# Reading a nanobody interface on MtfA

The target was MtfA, a DgsA anti-repressor from Cytophagales, and the sequence used may be a single domain of it. The site was a patch of helices and adjoining loops that mixed charged, aromatic and small nonpolar side chains. The binder was a nanobody (VHH) of 124 residues. Every structure here was modelled, and every effect on binding was predicted from those structures rather than measured.

Target sequence: MSTLILLGVLILAFALRKNRNFQEYLILKGWRPTLNPAEKELLQKYFEYYRQLSKRDQRLFRYKVHRFRRMTTFIPRQMDEVTDEMQVLISASAVQLTFGFQDVLLDHFENIVVYPDQFFSHAGQRYHKGEVNPAAKAIVLSWKHFVHGYAEQEGVNLGLHEMAHALQLENIIFNDEFGFMEAADLDEWQALASKEMKRMRAGNATFFRAYGATSHTEFFAVAVENFFERPKQFQDHSRSLYSCMSRLLKQDPLILLRSY

Starting nanobody: QVQLVESGGGLVQPGGSLRLSCAASGFRRILPYMAWFRQAPGKEREGVSWLDEVFSKKTYVDSVKDRFTISRHNANNTVYLQMNMLKPEDTAIYYCAAANKADDVTDESEYKYWGQGTQVTVSS

A model of the two together, with the target as the first chain:
């Protein structure tokens, strides 16, 4: 038996595992596990971002939602269960945020805790609608406010807000050699954000809600909400902030989505 | 432009049935709160039935309970009110209303979007 042939096969298989085009080919051919038809219909019915994707991107999106859901433990609090509908739609919010990346799925955050309404946060010592707890590896969400955020287009979206916090923390955990956001783009973002937050605190800019001026991490989350919910108005407000976020997230809703 | 349009009203004899429809257009997203209100001549507008999709809950004012049924068509923002065993007291203009968010689902002030109304008349 030729050991050289076996070695060549192993080298090729390893190279193909990392090839984005080959992995996408496998997904598009249906050779990877994905959402079942009932789960697909939940996205079609309730998730506008998914509806506006091309048919090709919809297949990729369903695969990523399925993969995220399998990697995540959903924990009910003050409710009997986290239903299939809740799991699919919450997973879709994480995939919406990370869709431009090849392999980013918020791997550090193994748990999603779901409350029916706002909840008392012991860390914050007050009632919250959402929270990210890296020590507990958890994202905590109010289901009512998650639904409200996706029912509106006014730049307030709890799901995207908390997923944005989780994404920033995920990038820090992969610091330096494993970071998935380009350092130059992060530096540019920080400079642009500082300028905008200063204008917001002075009352000279009102596009982003005032909560976004309380810290850089909150500004990023508020900007993500608007990047997806009001992308054209965001771009009209600040082309530089929009372009920088598009590079950070590796996607551009104004190009990616058919309604734009 | 976002719009709610009611249909299905008309004249019916006591004990009869009607099905009201509320077609929602111009909305990019499923509205989680839909409701029917009515206003009889010389009276204040009152809530009739409420649909809360966040928790899959249907609520009815006592006077129509077990006679009226609120429902939503599969994958859109079309809402129905099936009205059975109609009484002269049910004579009113029926309004469809909708909201993106609500803390008190039954409170009229929570509803941002309203239709023009459809007349229901129950008489011999």
């Amino acid at each position: 038996m030729s050991t050289l042939i076996l070695l060549g096969v192993l080298i090729l298989a390893f190279a193909l595992r990392k090839n984005r085009n080959f992995q996408e080919y496998l997904i598009l051919k249906g050779w990877r596990p994905t959402l079942n038809p009932a789960e697909k219909e939940l996205l079609q019915k309730y998730f506008e971002y998914y509806r506006q994707l091309s048919k090709r991107d919809q297949r990729l999106f369903r695969y990523k939602v399925h993969r995220f859901r399998r990697m995540t433990t959903f924990i009910p609090r003050q409710m009997d269960e986290v239903t299939d509908e809740m799991q699919v739609l919450i997973s879709a919010s994480a995939v919406q945020l990370t869709f431009g990346f090849q392999d980013v799925l918020l791997d550090h955050f193994e748990n999603i805790v779901v409350y029916p309404d706002q909840f008392f946060s012991h860390a914050g010592q007050r009632y919250h609608k959402g929270e990210v707890n890296p020590a507990a590896k958890a994202i905590v969400l109010s289901w009512k406010h998650f639904v409200h955020g996706y029912a509106e287009q006014e730049g307030v979206n709890l799901g995207l807000h908390e997923m944005a916090h989780a994404l920033q923390l995920e990038n820090i955990i992969f610091n330096d050699e494993f970071g998935f956001m380009e350092a130059a783009d992060l530096d540019e973002w920080q400079a642009l954000a500082s300028k905008e937050m200063k204008r917001m605190r002075a009352g000279n800019a009102t596009f982003f809600r005032a909560y976004g001026a309380t810290s850089h991490t909150e500004f990023f989350a508020v900007a993500v909400e608007n990047f997806f919910e009001r992308p054209k108005q965001f771009q009209d407000h600040s082309r530089s902030l929009y372009s920088c976020m598009s590079r950070l997230l590796k996607q551009d809703p104004l190009i990616l989505l058919r309604s734009y | 432009q976002v719009q709610l349009v009611e249909s299905g009203g008309g004249l019916v004899q006591p004990g009869g049935s009607l099905r009201l429809s509320c077609a929602a257009s111009g909305f990019r997203r499923i509205l989680p709160y839909m409701a029917w209100f009515r206003q009889a001549p010389g009276k204040e507008r009152e809530g009739v039935s409420w649909l809360d999709e966040v928790f899959s809950k249907k609520t009815y004012v006592d006077s129509v309970k077990d006679r009226f049924t609120i429902s939503r068509h599969n994958a859109n923002n079309t809402v129905y009110l099936q009205m059975n065993m109609l009484k002269p007291e049910d004579t009113a203009i029926y309004y469809c209303a909708a909201a993106n968010k609500a803390d008190d689902v039954t409170d009229e002030s929570e509803y941002k979007y309203w239709g023009q109304g459809t007349q229901v008349t129950v008489s011999s």

Numbering runs sequentially along each chain and follows no antibody scheme. On the target, the site included helical residues among K45–Q52 and W143–A151, the helical E229, and the loop residues P116, E152, Q153 and S259. The nanobody met it with all three CDR loops and with N74 of its framework.

Each mutant carried one or two swaps in the nanobody and was compared with the template, meaning the best design up to that point.

## CDR1 and CDR3 along the target's K144–E152 stretch

D103→W, in CDR3, was predicted to be severely damaging. The binder's D103 had formed a salt bridge with target K144, and with tryptophan there the model could not place the nanobody reliably. The swap exchanged a small, negatively charged side chain for a large neutral ring. Losing the charge pair may have been the problem, as may the added bulk.

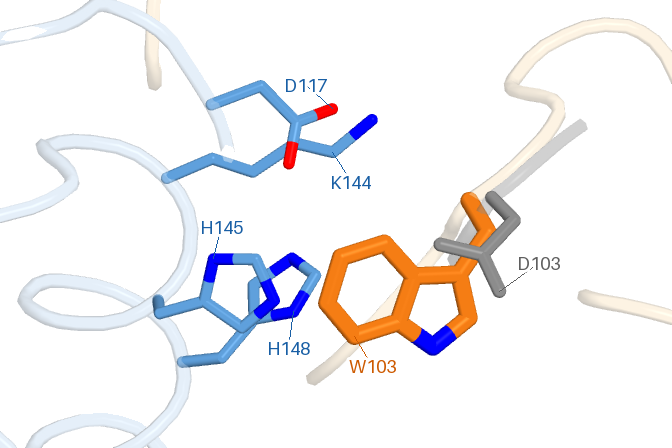
D103→W beside target D117, K144, H145 and H148, with the old side chain gray, the new one orange and the target's residues blue. Dashes in these pictures mark polar contacts in a single prediction; only those that persist from model to model count as bonds in the text.

With R29→K + Y33→F, both in CDR1, the nanobody was far less likely to bind, by the model. R29 had lain along target Y150 through Q153, hydrogen-bonded to the backbone of Y150 and E152, and paired with the charge of E229. Y33 had rested against target H148 and hydrogen-bonded to it. Both swaps look conservative, yet lysine has fewer hydrogen-bond donors than arginine, and phenylalanine lacks tyrosine's hydroxyl. No dependable binding arrangement emerged, and the blame could not be divided between them.

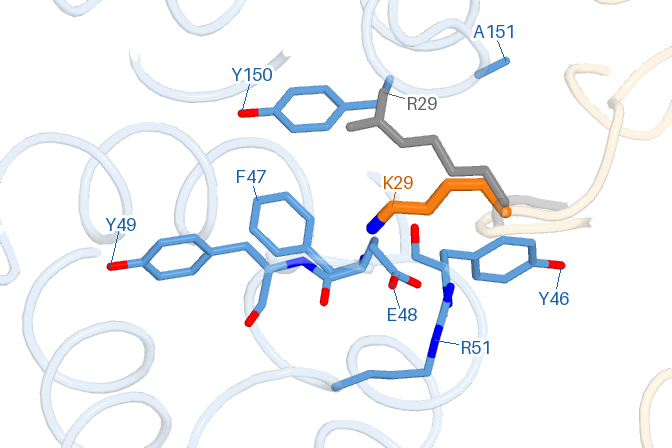
R29→K, laid onto the earlier design's pose, among target residues including Y46, E48, R51, Y150 and A151.

P32→Y + K101→H was also predicted to do heavy damage. In CDR1, P32 had sat against the small nonpolar side chains of target V147 and A151, while K101 in CDR3 had leaned on target H148 and E152. The mutant's position on the target was uncertain. Tyrosine may have crowded a space suited to a compact proline, or the shorter, mostly neutral histidine may have been a poor substitute for lysine beside a glutamate. The starting design remained the template.

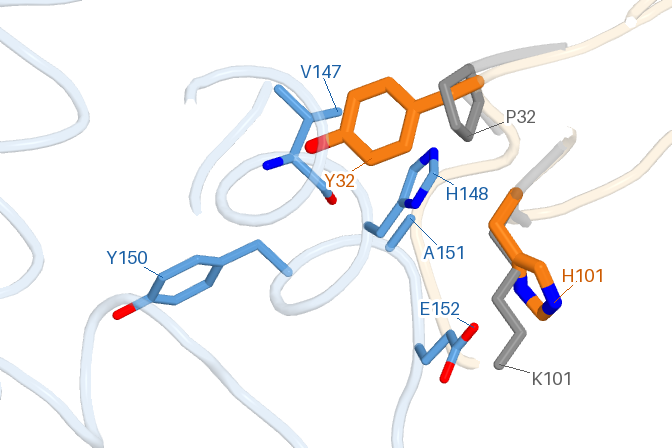
P32→Y + K101→H, laid onto the earlier design's pose, with target V147, H148, Y150, A151 and E152.

F27→Y + N100→T was predicted to be advantageous. In CDR1, F27 had made no consistent contact, whereas Y27 hydrogen-bonded to the backbone of target A151. In CDR3, N100 had hydrogen-bonded to that same residue's backbone and touched E152, but T100 simply rested against A151. The bond to A151 had thus passed from one loop to another. Elsewhere, the binder's E53 gained a hydrogen bond to target Y46, and its R28 lost one to target S259. Neither swap could be credited alone, and both went into the new template.

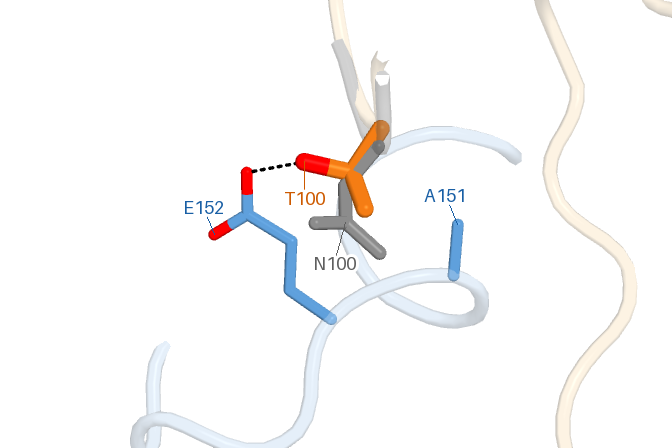
N100→T next to target A151 and E152.

## The binder's aromatic rings at K144 and H148

The model rated Y33→G + F55→Q as much less likely to bind than this template. Glycine removed the CDR1 ring that had met target H148. Glutamine put a flexible polar chain in place of a CDR2 ring that had nestled against target P116 and K144. The complex could no longer be modelled with confidence, plausibly because so much packing surface was gone, though either swap might have sufficed.

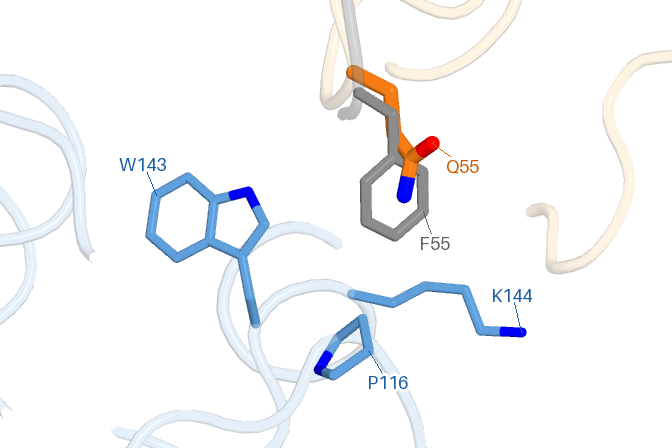
F55→Q, laid onto the earlier design's pose, near target P116, W143 and K144.

F55→H, made alone, was predicted to be highly damaging. Where phenylalanine had covered target P116 and K144, histidine gave no trustworthy placement at all. A proline ring and the hydrocarbon stem of a lysine both offer nonpolar surface. The likely lesson was that a flat ring was not enough here, histidine being smaller and more polar than phenylalanine.

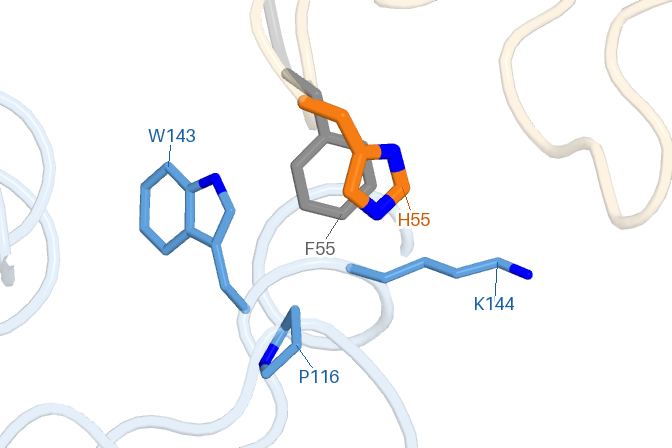
F55→H beside target P116, W143 and K144.

Y33→I + K112→Q left the nanobody far less likely to bind, by the model. Isoleucine is hydrophobic, but it offers target H148 neither a flat face nor a hydrogen-bonding group. K112, in CDR3, had only grazed target E154. With no reliable complex to inspect, suspicion fell mainly on position 33 because of its closer contact, although the lost charge at 112 could not be excluded.

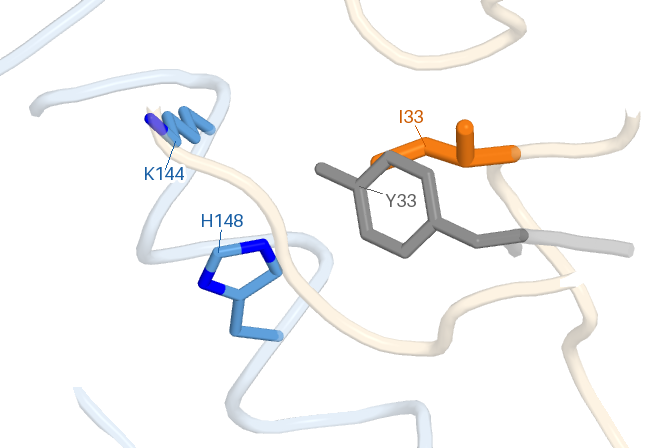
Y33→I with target K144 and H148.

## CDR1 and CDR3 around E48, A151 and E152

For R28→G, in CDR1, the predicted damage was large. The arginine side chain had lain against target E48, and that contact disappeared, while the backbone hydrogen bond to target R51 survived. The neighbouring R29 also lost its hydrogen bond to the backbone of target E152 and its salt bridge with E229. Glycine allows a backbone more freedom, so it may have loosened the loop that held R29 in place.

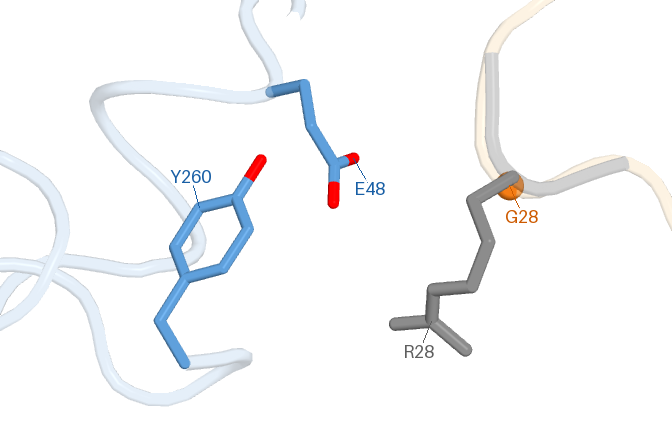
R28→G with target E48 and Y260.

T100→A, in CDR3, made the nanobody much more likely to bind, by the model. Threonine had touched only target A151, while alanine fitted against both A151 and E152. That a smaller residue reached more of the target suggested a tight spot, where threonine's branched side chain had held the surfaces apart. A100 was carried forward alongside Y27 as the template.

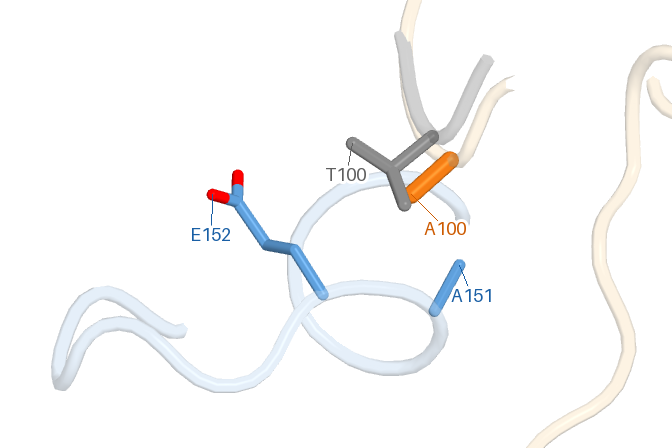
T100→A next to target A151 and E152.

Y27→L was predicted to be strongly damaging. In this template, Y27 both lay against target A151 and hydrogen-bonded to its backbone, but leucine kept no lasting contact. Other binder residues suffered as well: R29 lost its salt bridge with target E229, and E53 its hydrogen bond to Y46. N74 exchanged its backbone hydrogen bond to target K45 for simple contact. Tyrosine's reach and hydroxyl, which leucine lacks, probably helped to seat the whole nanobody.

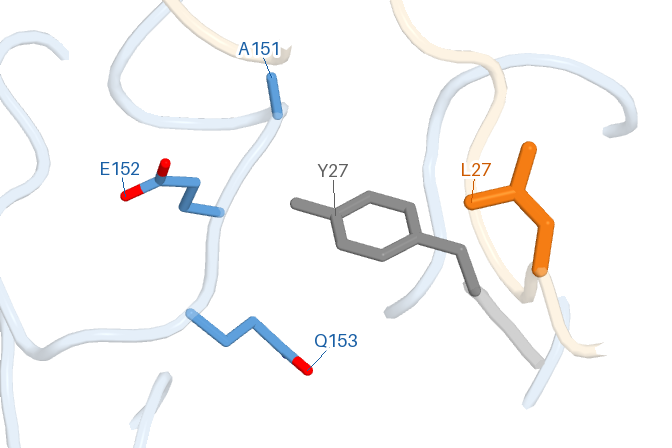
Y27→L near target A151, E152 and Q153.

A100→V gave a mutant that the model judged far less likely to bind. Valine touched target A151 and E152 just as alanine had, and the only contact lost was the backbone hydrogen bond from the framework's N74 to target K45. The contacts alone hardly explained so large a drop. Valine does branch close to the backbone, like threonine, and the poorer showing of both suggested that there was room for little more than a methyl group.

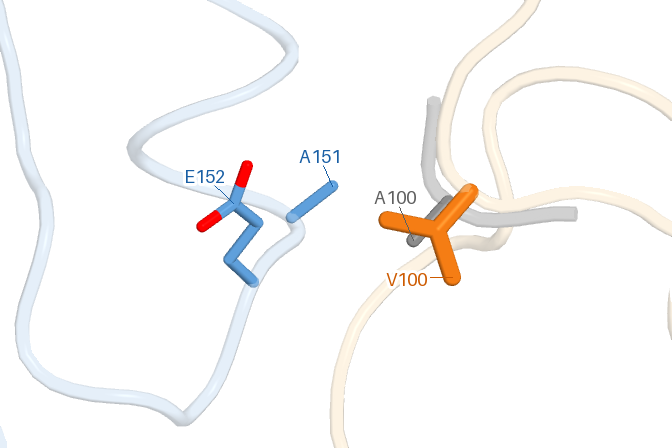
A100→V next to target A151 and E152.

## The acidic patch and the W143–A151 helix

R29→P + V54→L was predicted to be very damaging. In this template, R29 formed salt bridges with target E48 and E229 and hydrogen-bonded to the backbone of Y150 and E152. Proline can supply none of this and also constrains its loop. In CDR2, V54 had fitted against target K144 and V147, with a backbone hydrogen bond to W143. The mutant had no credible placement, and the drastic change at 29 obscured whether leucine was acceptable at 54.

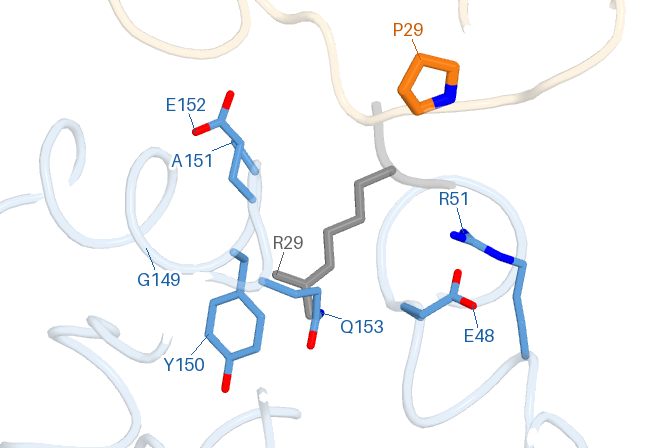
R29→P among target E48, R51 and G149 through Q153.

Binding was also far less likely, by the model, after R29→G + F55→D. Glycine removed the binder's positive charge from between target E48 and E229. Aspartate put a short, charged group where a ring had covered target P116 and K144. Although it might in principle have paired with that lysine, no convincing complex resulted, and the two effects could not be separated.

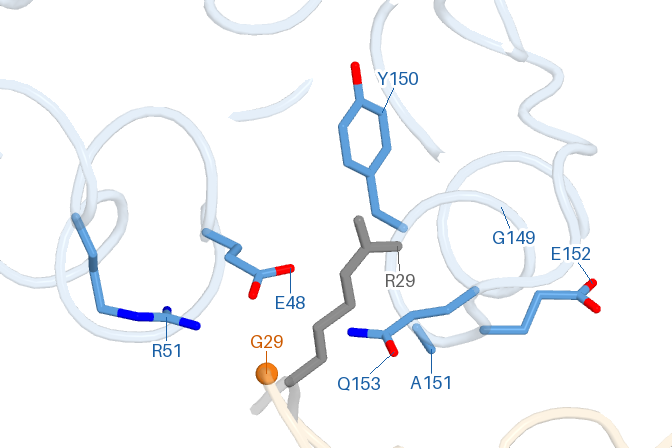
R29→G, laid onto the earlier design's pose, with target E48, R51 and G149 through Q153.

On its own, Y33→W was predicted to cause severe damage. Tyrosine had given target H148 both a ring to rest on and a hydrogen bond, and with tryptophan the model found no dependable way to seat the binder. Tryptophan is aromatic and can donate a hydrogen bond, but it is wider and its donor points elsewhere. The position therefore seemed to need tyrosine's particular geometry, which agreed with the paired swaps that had placed phenylalanine, glycine or isoleucine there.

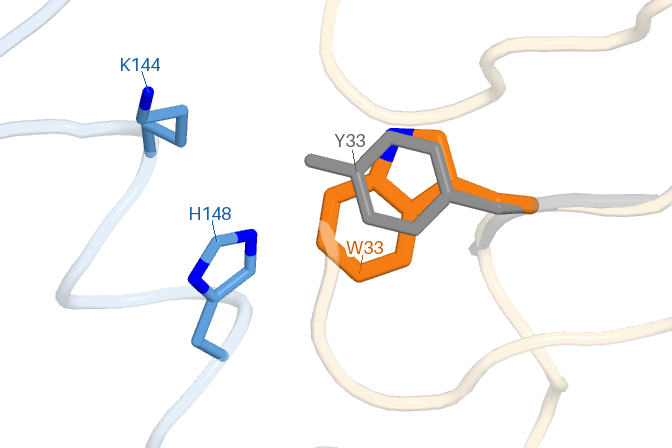
Y33→W, laid onto the earlier design's pose, with target K144 and H148.

R29→K, now made alone, was predicted to be damaging, though more moderately. Lysine kept the salt bridge with target E229 and the hydrogen bond to the backbone of E152. It lost the salt bridge with E48 and all contact with Y150. Arginine's broad guanidinium group can engage several partners at once, which probably explained why positive charge alone fell short. The milder outcome hinted that Y33→F had contributed to the earlier double mutant's large drop, although the templates differed.

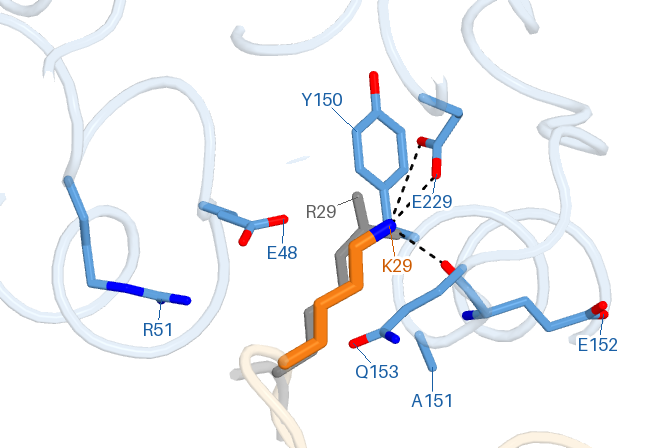
R29→K with target E48, R51, Y150 through Q153, and E229.

## The whole interface

The best design differed from the start by F27→Y + N100→A. It was far more likely to bind, by the model, and its interface was predicted with confidence.

Final nanobody: QVQLVESGGGLVQPGGSLRLSCAASGYRRILPYMAWFRQAPGKEREGVSWLDEVFSKKTYVDSVKDRFTISRHNANNTVYLQMNMLKPEDTAIYYCAAAAKADDVTDESEYKYWGQGTQVTVSS

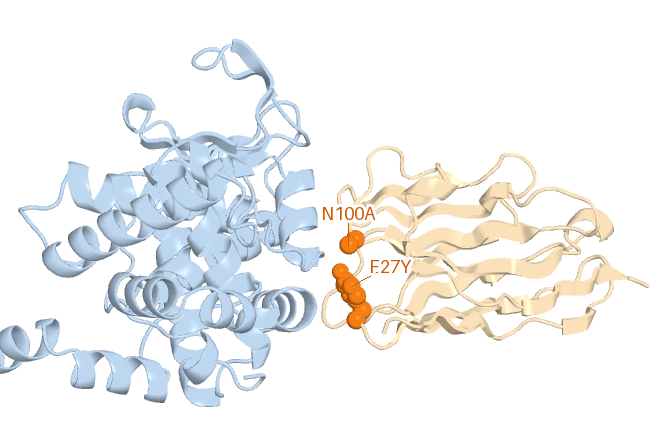
The whole final complex, with the target pale blue, the binder pale orange and the side chains that differ from the start as orange spheres.

Against this target, the predictions favored a binder that gripped the turn from Y150 to Q153 closely. That called for tyrosine at binder position 27 to reach the backbone of target A151, and a small alanine at 100 against A151 and E152. Arginine was preferred at 29, where it linked that turn to target E48 and E229, and at 28, where it appeared to steady the loop.

Along the adjoining helix, the predictions favored tyrosine at 33 for target H148, a nonpolar phenylalanine at 55 for P116 and K144, and aspartate at 103 opposite K144. The binder's P32, V54 and K101 also made contact, but were changed only in pairs, so their individual needs stayed uncertain. The changes to avoid, by the model, were branched side chains at 100, leucine at 27, glycine at 28, loss of arginine at 29, polar replacements at 55, and tryptophan at 33 or 103.